# Reading a minibinder interface on a phasin domain-containing protein

The target is a phasin domain-containing protein from the Halomonadaceae, and the sequence used here may be a single domain of it. Its binding site is a long helical surface where leucines, valines, alanines and aromatic residues lie among polar and charged side chains.

Target sequence: MSNATLDQATQQFESLFFAPARSYAALSLDYTEKLLAAQFDAVKAYSDVSLSQARAALDIKDAEGLRSYVEGQQKAAQDLSERLKDDAEKVVAMNQEFVQKSQKLAEDNLKAASKSTTKTTAK

The starting design is a 90-residue minibinder that lays two helices along this surface.

Starting sequence: SFLEALRTNLKISIRKISAIKAVNVSAKNASKAVLAKVEELAEEDEEYEEVVEMLENIVEIYEETEEFAEEVLEDLEEALEEVEEAIHHH

The two are predicted to dock like this:
């Protein structure tokens, strides 16, 4: 009996435990970085809107100033609505992509494990 | 593990949408306060009635945006609960 059984056990161990764990860790880090970057962009947009609204309110002195403030608020409301819809779509898409790539990775790993097991069993 | 990574990603996503919702709610409440004051002014001066209509439309936009954000958060929180249940079964 050769040492082929030991080599096969080593390949099965790497296929089942070491390679998949590293691959999932890399995929997870990639998507965490993407989501965090999107969160930082959102925080800046929120800060800009909040400061703009506060500054505009300080300038209200008469009916004309009130009308100007309200026109700015209408644009701000529309911009926030558009921003939220865009951010929600991106968040959903990134989570769906992470799931899909994780499923593909799991399927590839199962095929590798199945090939190793089939060779060992000699069906 | 995949489930723990997905849990982390869902939590980050919920925080992002929650932060946007909080800004939207704050702006909505400020607009409602201004609307209430301008409605009082419009009782005495018709010049303010156009501004009342503009503010009512603004509040409606913020309300619709808030409802959309709540729907997105509900979907994300349900997904997070399913992931957390799956983790705890093991």
């Amino acid at each position: 009996m050769s040492n082929a059984t030991l080599d096969q056990a080593t390949q099965q161990f790497e296929s089942l435990f070491f390679a998949p764990a590293r691959s999932y860790a890399a995929l997870s880090l990639d998507y965490t970085e993407k989501l965090l970057a999107a969160q930082f962009d959102a925080v800046k947009a929120y800060s800009d809107v909040s400061l703009s609204q506060a500054r505009a309110a300080l300038d209200i002195k008469d009916a004309e100033g009130l009308r100007s403030y309200v026109e700015g608020q209408q644009k701000a409301a529309q911009d926030l609505s558009e921003r939220l819809k865009d951010d929600a779509e991106k968040v959903v898409a990134m989570n769906q992509e992470f799931v899909q790539k994780s499923q593909k990775l799991a399927e590839d790993n199962l095929k590798a494990a199945s090939k190793s097991t089939t060779k060992t069993t000699a069906k | 593990s995949f489930l723990e990574a997905l849990r982390t990603n869902l939590k980050i996503s919920i925080r992002k949408i929650s932060a946007i919702k909080a800004v939207n709610v704050s702006a909505k409440n400020a607009s409602k306060a201004v609307l209430a004051k301008v409605e009082e002014l419009a009782e005495e001066d018709e010049e303010y009635e156009e501004v009342v209509e503009m503010l009512e439309n603004i509040v409606e936009i913020y309300e619709e945006t808030e409802e959309f954000a709540e729907e997105v958060l509900e979907d994300l929180e349900e997904a997070l609960e399913e992931v957390e249940e799956a983790i705890h079964h093991h």

Nothing here is measured in a laboratory: the structures and the effect of each mutation are computed predictions. Every mutation is in the binder, and each mutant is compared with the parent sequence, meaning the best design up to that point.

## Along the length of the interface

Q: Is Phe2→Leu a help, a hindrance, or neither for binding?

A: Neither, the prediction says. At the start of helix 1, Phe2 rests against target Tyr24, Phe98, Val99 and Ser102. Leucine keeps only Tyr24 and Ser102, which suggests that the ring's wider reach matters little. The parent sequence keeps Phe2.

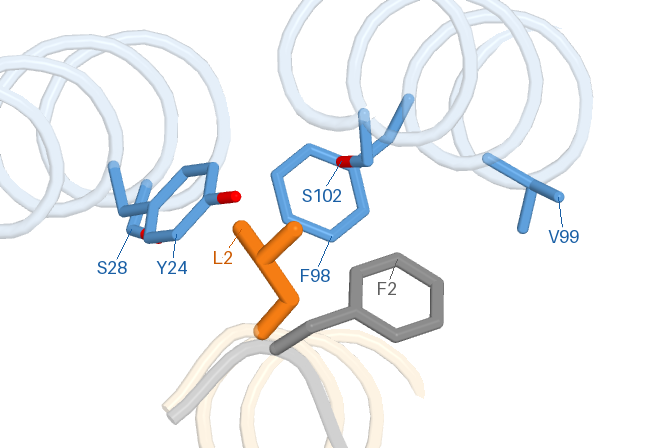
Phe2→Leu, with the old side chain in gray, the new one in orange, and target residues including Tyr24, Phe98 and Ser102 in blue. Throughout, dashed lines are the polar contacts of just the one model drawn; the text follows the consensus of the predictions, so the two can differ.

Q: Would the binder bind better or worse after Ile12→Asn?

A: Worse, as modelled. Ile12, in helix 1, sits against target Thr32, Leu35 and Leu36, whereas asparagine only grazes Thr32. A polar amide is probably a poor partner for these leucines, and Ile12 stays.

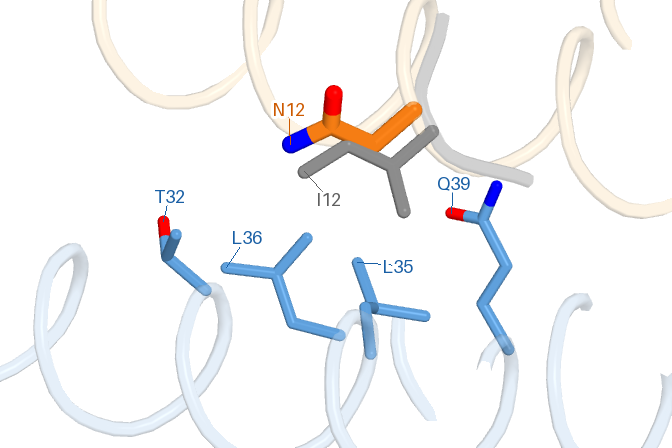
Ile12→Asn beside target Thr32, Leu35, Leu36 and Gln39.

Q: Where does Tyr48→Val belong: stronger binder, weaker binder, or no change?

A: No change is predicted. Tyr48, in helix 2, touches target Ala63 and Leu66, while valine makes no lasting contact. The ring seems dispensable, but with nothing gained the mutation is set aside.

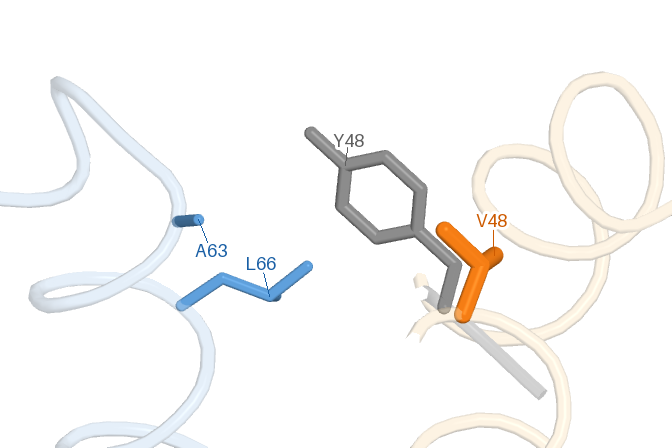
Tyr48→Val beside target Ala63 and Leu66.

Q: What does Lys16→Ile do to affinity for the target?

A: It raises predicted affinity by a large margin. Lys16, in helix 1, lies against target Ala38, Gln39, Asp87 and Val91 and forms a salt bridge with Asp87. Isoleucine gives up Asp87 but keeps the others, and binder Ile12 now reaches target Gln39. Burying a charge means stripping away its water, a cost the salt bridge may not repay in such nonpolar surroundings. This mutant becomes the parent sequence.

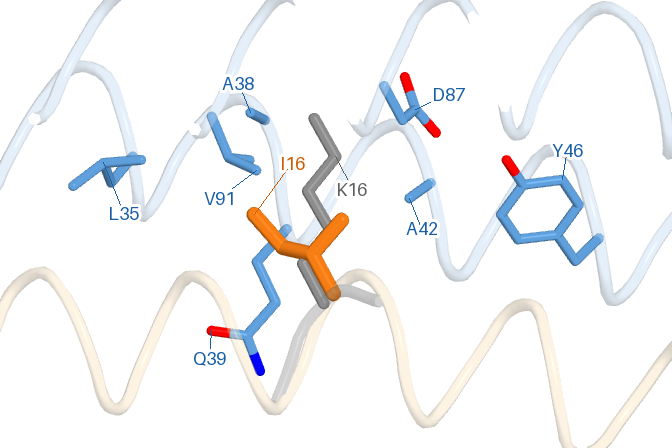
Lys16→Ile among target Ala38, Gln39, Asp87 and Val91.

## The middle of the two helices

Q: Which binds more strongly, the Ile17→Val mutant or the parent sequence?

A: The parent sequence, by prediction, so it stays. Ile17, in helix 1, meets target Leu84, Ala88 and Val91. Valine is only one carbon smaller yet holds none of them steadily, so it probably falls short of this nonpolar patch.

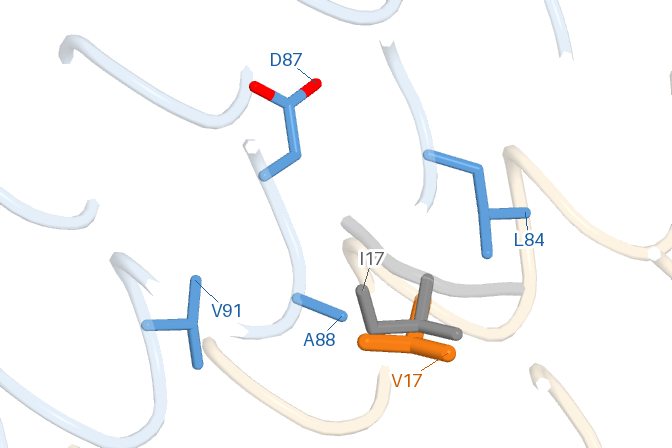
Ile17→Val near target Leu84, Ala88 and Val91.

Q: Does Ile61→Gly help binding, hinder it, or neither?

A: Neither, as computed. Ile61, in helix 2, touches target Ala77, and glycine loses that contact. Even removing the whole side chain makes little difference, suggesting a minor role. The parent sequence is unchanged.

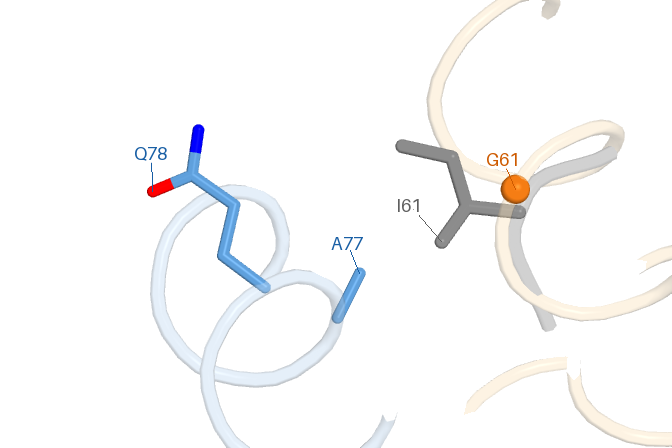
Ile61→Gly opposite target Ala77 and Gln78.

Q: Is binding better or worse after Ile16→Val?

A: Worse, the prediction says. Valine retains target Gln39 and Val91 but loses Ala38, and binder Ile12 slips away from target Gln39. Nonpolar character alone appears insufficient here, as the side chain must also fill the space. Ile16 stays.

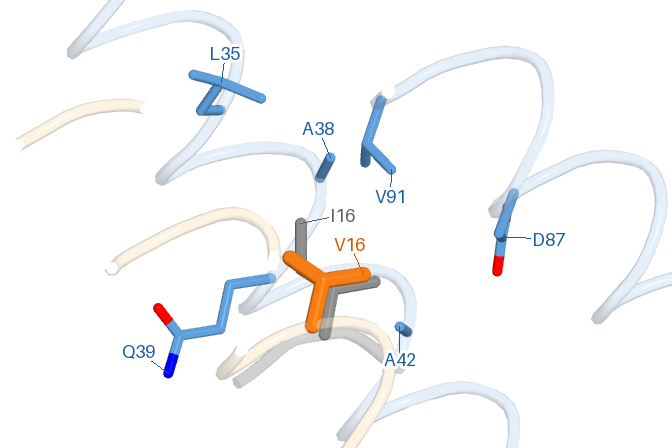
Ile16→Val among target Ala38, Gln39 and Val91.

Q: Does Ile61→Thr give a stronger binder, a weaker one, or no change?

A: No change is expected. Threonine touches target Ala77 as isoleucine does, despite its hydroxyl. Together with the glycine mutant, this points to a tolerant position. The parent sequence keeps Ile61.

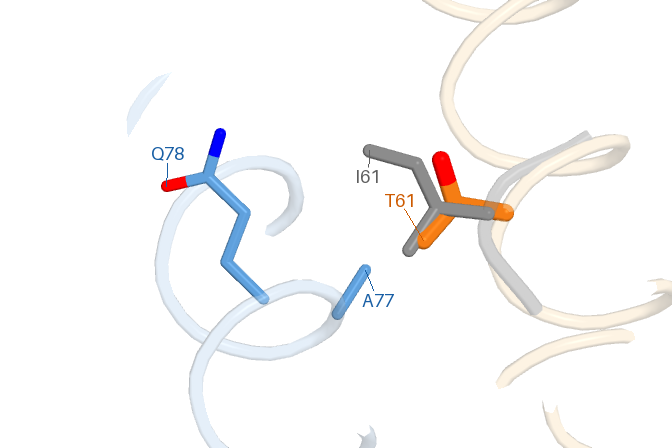
Ile61→Thr opposite target Ala77 and Gln78.

Q: How does Phe68→Tyr affect affinity?

A: It leaves computed affinity about the same. Either ring, projecting from helix 2, lies against target Leu84, Lys85 and Ala88. The added hydroxyl finds no new partner on the target, and Phe68 stays.

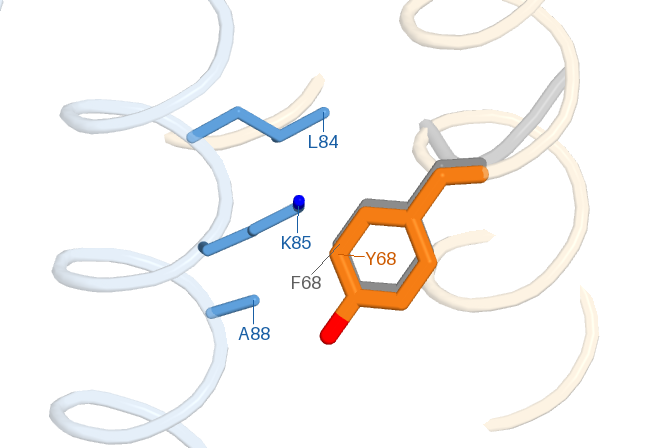
Phe68→Tyr beside target Leu84, Lys85 and Ala88.

## The first half of helix 1

Q: How does Ser13→Ala rank against the parent sequence?

A: The parent sequence is predicted to bind more strongly. Ser13 touches target Val91 and hydrogen-bonds to Asn95. Alanine keeps the Val91 contact but cannot make the bond, and binder Ile16 also loses touch with target Val91. The missing hydroxyl is the likely cause, and Ser13 stays.

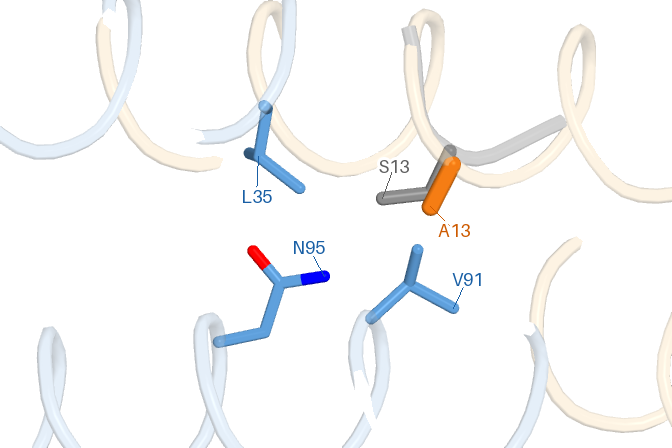
Ser13→Ala near target Leu35, Val91 and Asn95.

Q: What is the verdict on Phe2→Gln: help, hindrance, or neither?

A: Neither, as modelled. In this parent sequence, Phe2 contacts target Phe98, Val99 and Ser102, while glutamine meets Tyr24 and Ser102. As with leucine, the aromatic ring appears optional. The mutation is not carried forward.

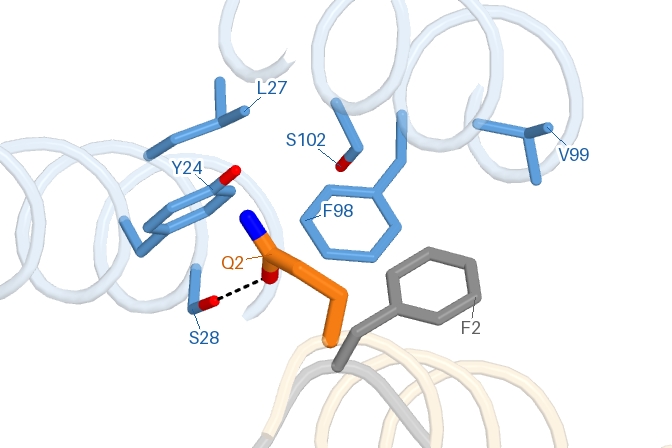
Phe2→Gln near target Tyr24, Phe98, Val99 and Ser102.

Q: After Ala19→Met, does the binder hold the target more tightly or less?

A: Neither; binding is expected to be similar. Ala19 just brushes target Val43, whereas methionine settles against Val43 and Tyr46. The cost of ordering a flexible side chain may offset the added contact. Ala19 stays.

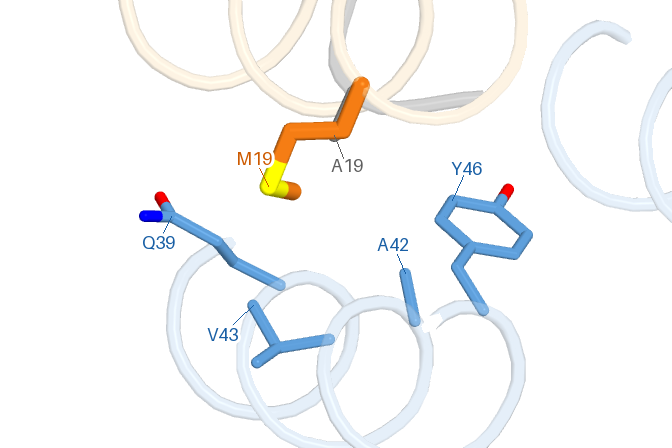
Ala19→Met beside target Ala42, Val43 and Tyr46.

Q: Which describes Ile12→Val: stronger binder, weaker binder, or no change?

A: A weaker binder, by prediction. Valine keeps target Leu35 and Leu36 but no longer reaches Gln39. Taken with the asparagine mutant, this suggests that position 12 needs both length and nonpolar character. Ile12 is retained.

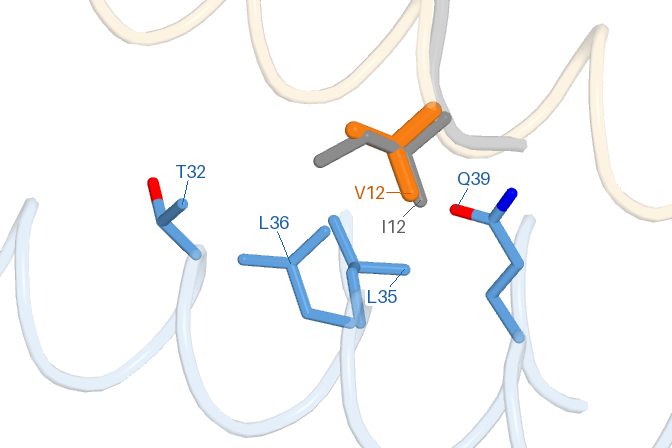
Ile12→Val beside target Leu35, Leu36 and Gln39.

## Across the target's central helical surface

Q: What happens to affinity with Thr65→Met?

A: Predicted affinity falls. Thr65, in helix 2, touches target Leu84, and methionine adds Leu80 and Ser81. Elsewhere, binder Val23 loses target Leu80 and binder Val38 loses target Leu66. The longer side chain may displace its neighbors and disturb the wider fit. Thr65 stays.

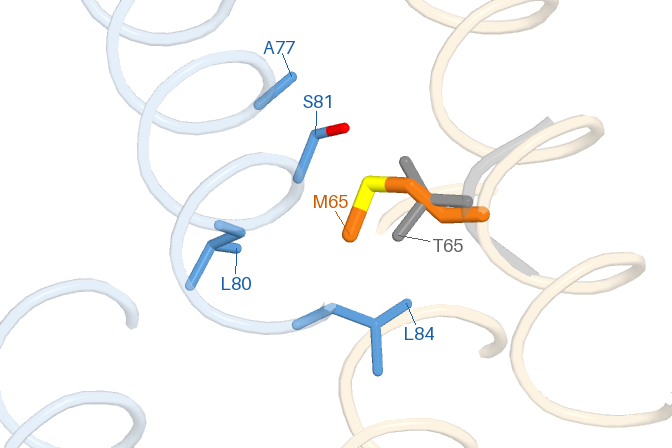
Thr65→Met near target Leu80, Ser81 and Leu84.

Q: Between Ala27→Leu and the parent sequence, which binds more strongly?

A: The mutant, as computed. Ala27, in helix 1, only skims target Gln73. Leucine extends to target Gln53, and binder Tyr62 gains close contact with target Gln73, although some contacts elsewhere are lost. Leucine plausibly fills space that alanine leaves open. This mutant becomes the parent sequence.

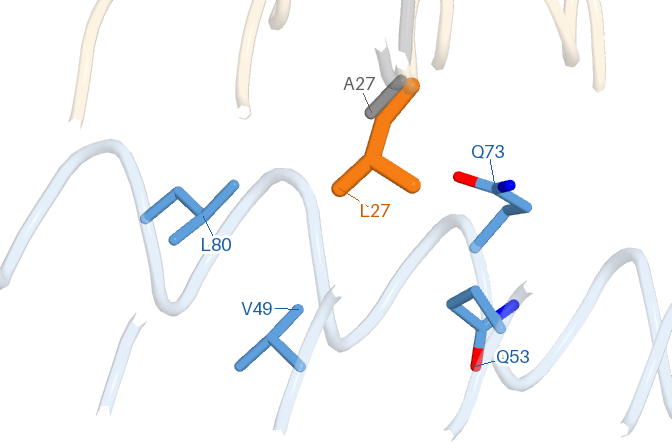
Ala27→Leu among target Val49, Gln53, Gln73 and Leu80.

Q: Is Ile16→Leu a help, a hindrance, or neither?

A: A hindrance to predicted binding. In the current parent sequence, Ile16 contacts target Ala38, Gln39, Asp87 and Val91, while leucine keeps only Ala38 and Gln39. The two side chains are equal in size but branch differently, so shape seems to matter too. Ile16 stays.

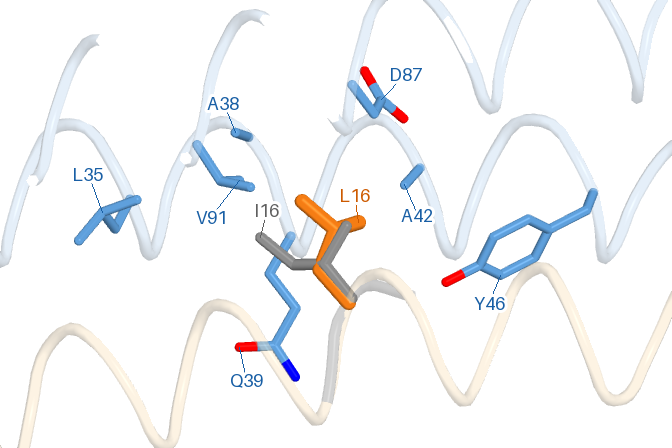
Ile16→Leu among target Ala38, Gln39, Asp87 and Val91.

Q: Does the binder fare better or worse with Ile20→Gly?

A: Better, the prediction says. Ile20, in helix 1, presses against target Tyr46, Leu80, Arg83 and Leu84, while glycine has only faint contact with Tyr46 and Leu84. Binder Val23 gains target Ser50, and binder Phe68 shifts from target Leu84 to Ala88. Removing bulk may let the helices settle differently, though the contacts do not fully explain the gain, and glycine usually destabilizes a helix. This mutant becomes the parent sequence.

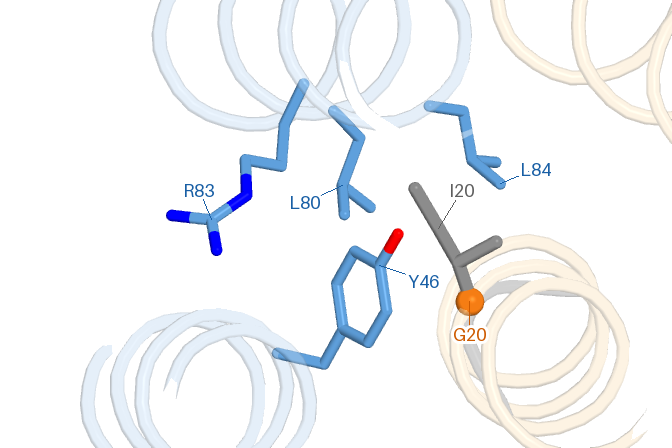
Ile20→Gly among target Tyr46, Leu80, Arg83 and Leu84.

Q: How should Tyr62→Ser be classed: stronger, weaker, or no change?

A: No change in modelled binding. Tyr62, in helix 2, lies against target Gln73 and Ala77 and hydrogen-bonds to both the side chain and backbone of Gln73. Serine merely grazes Ala77. Binder Leu27 moves from target Gln53 to Gln73, Ala76 and Ala77, which may compensate. Tyr62 stays.

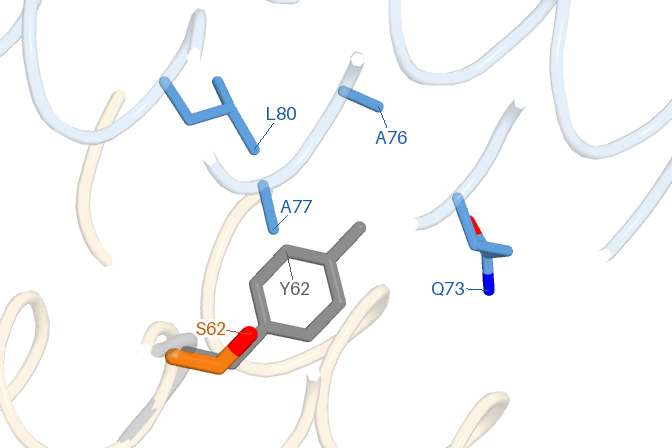
Tyr62→Ser near target Gln73, Ala76, Ala77 and Leu80.

Q: What does Lys21→Val do to affinity?

A: It leaves predicted affinity much the same. At this helix 1 position, both side chains hardly reach target Leu84. Unlike at position 16, the lysine is probably too exposed for removing its charge to matter. The parent sequence keeps Lys21.

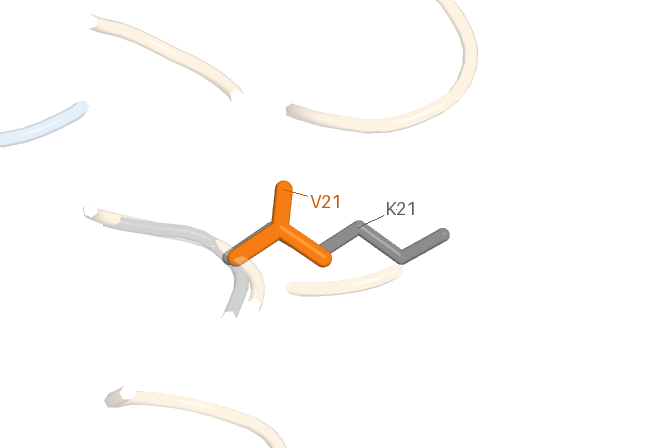
Lys21→Val, with no target residue close enough to be drawn.

## The whole interface

The best design carries Lys16→Ile, Ile20→Gly and Ala27→Leu. Its predicted binding is far better than the starting design's, and its interface is modelled with confidence.

Final sequence: SFLEALRTNLKISIRIISAGKAVNVSLKNASKAVLAKVEELAEEDEEYEEVVEMLENIVEIYEETEEFAEEVLEDLEEALEEVEEAIHHH

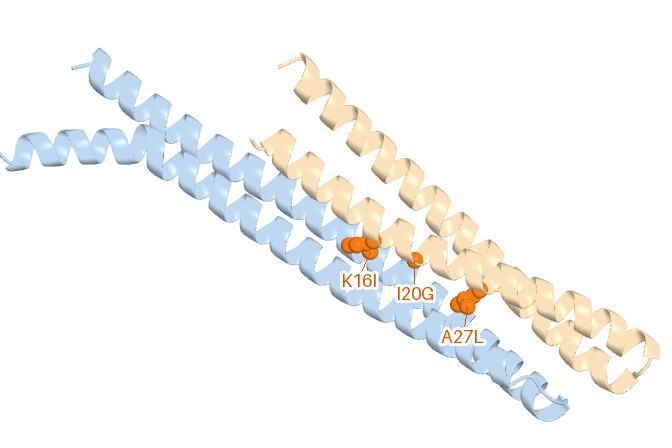
The final complex, with the target in pale blue, the binder in pale orange, and side chains that differ from the start as orange spheres.

The predictions favor a binder anchored by the isoleucines of helix 1. In the final design, Ile12 meets target Leu35, Leu36 and Gln39; Ile16 meets target Ala38, Gln39 and Asp87; and Ile17 meets target Leu84, Asp87 and Ala88. They also favor serine at binder position 13, hydrogen-bonded to target Asn95, glycine over isoleucine at 20, and leucine over alanine at 27, near target Gln53. Binder positions 2, 19, 21, 48, 61, 62 and 68 tolerate the individual mutations tried, although only aromatic rings are compared at 68.

The predictions disfavor lysine or leucine at binder position 16, shortening any of the anchoring isoleucines to valine, a polar amide at 12, loss of the hydroxyl at 13, and a long methionine at 65. They reward a side chain whose shape and polarity suit its place, even when it touches less of the target.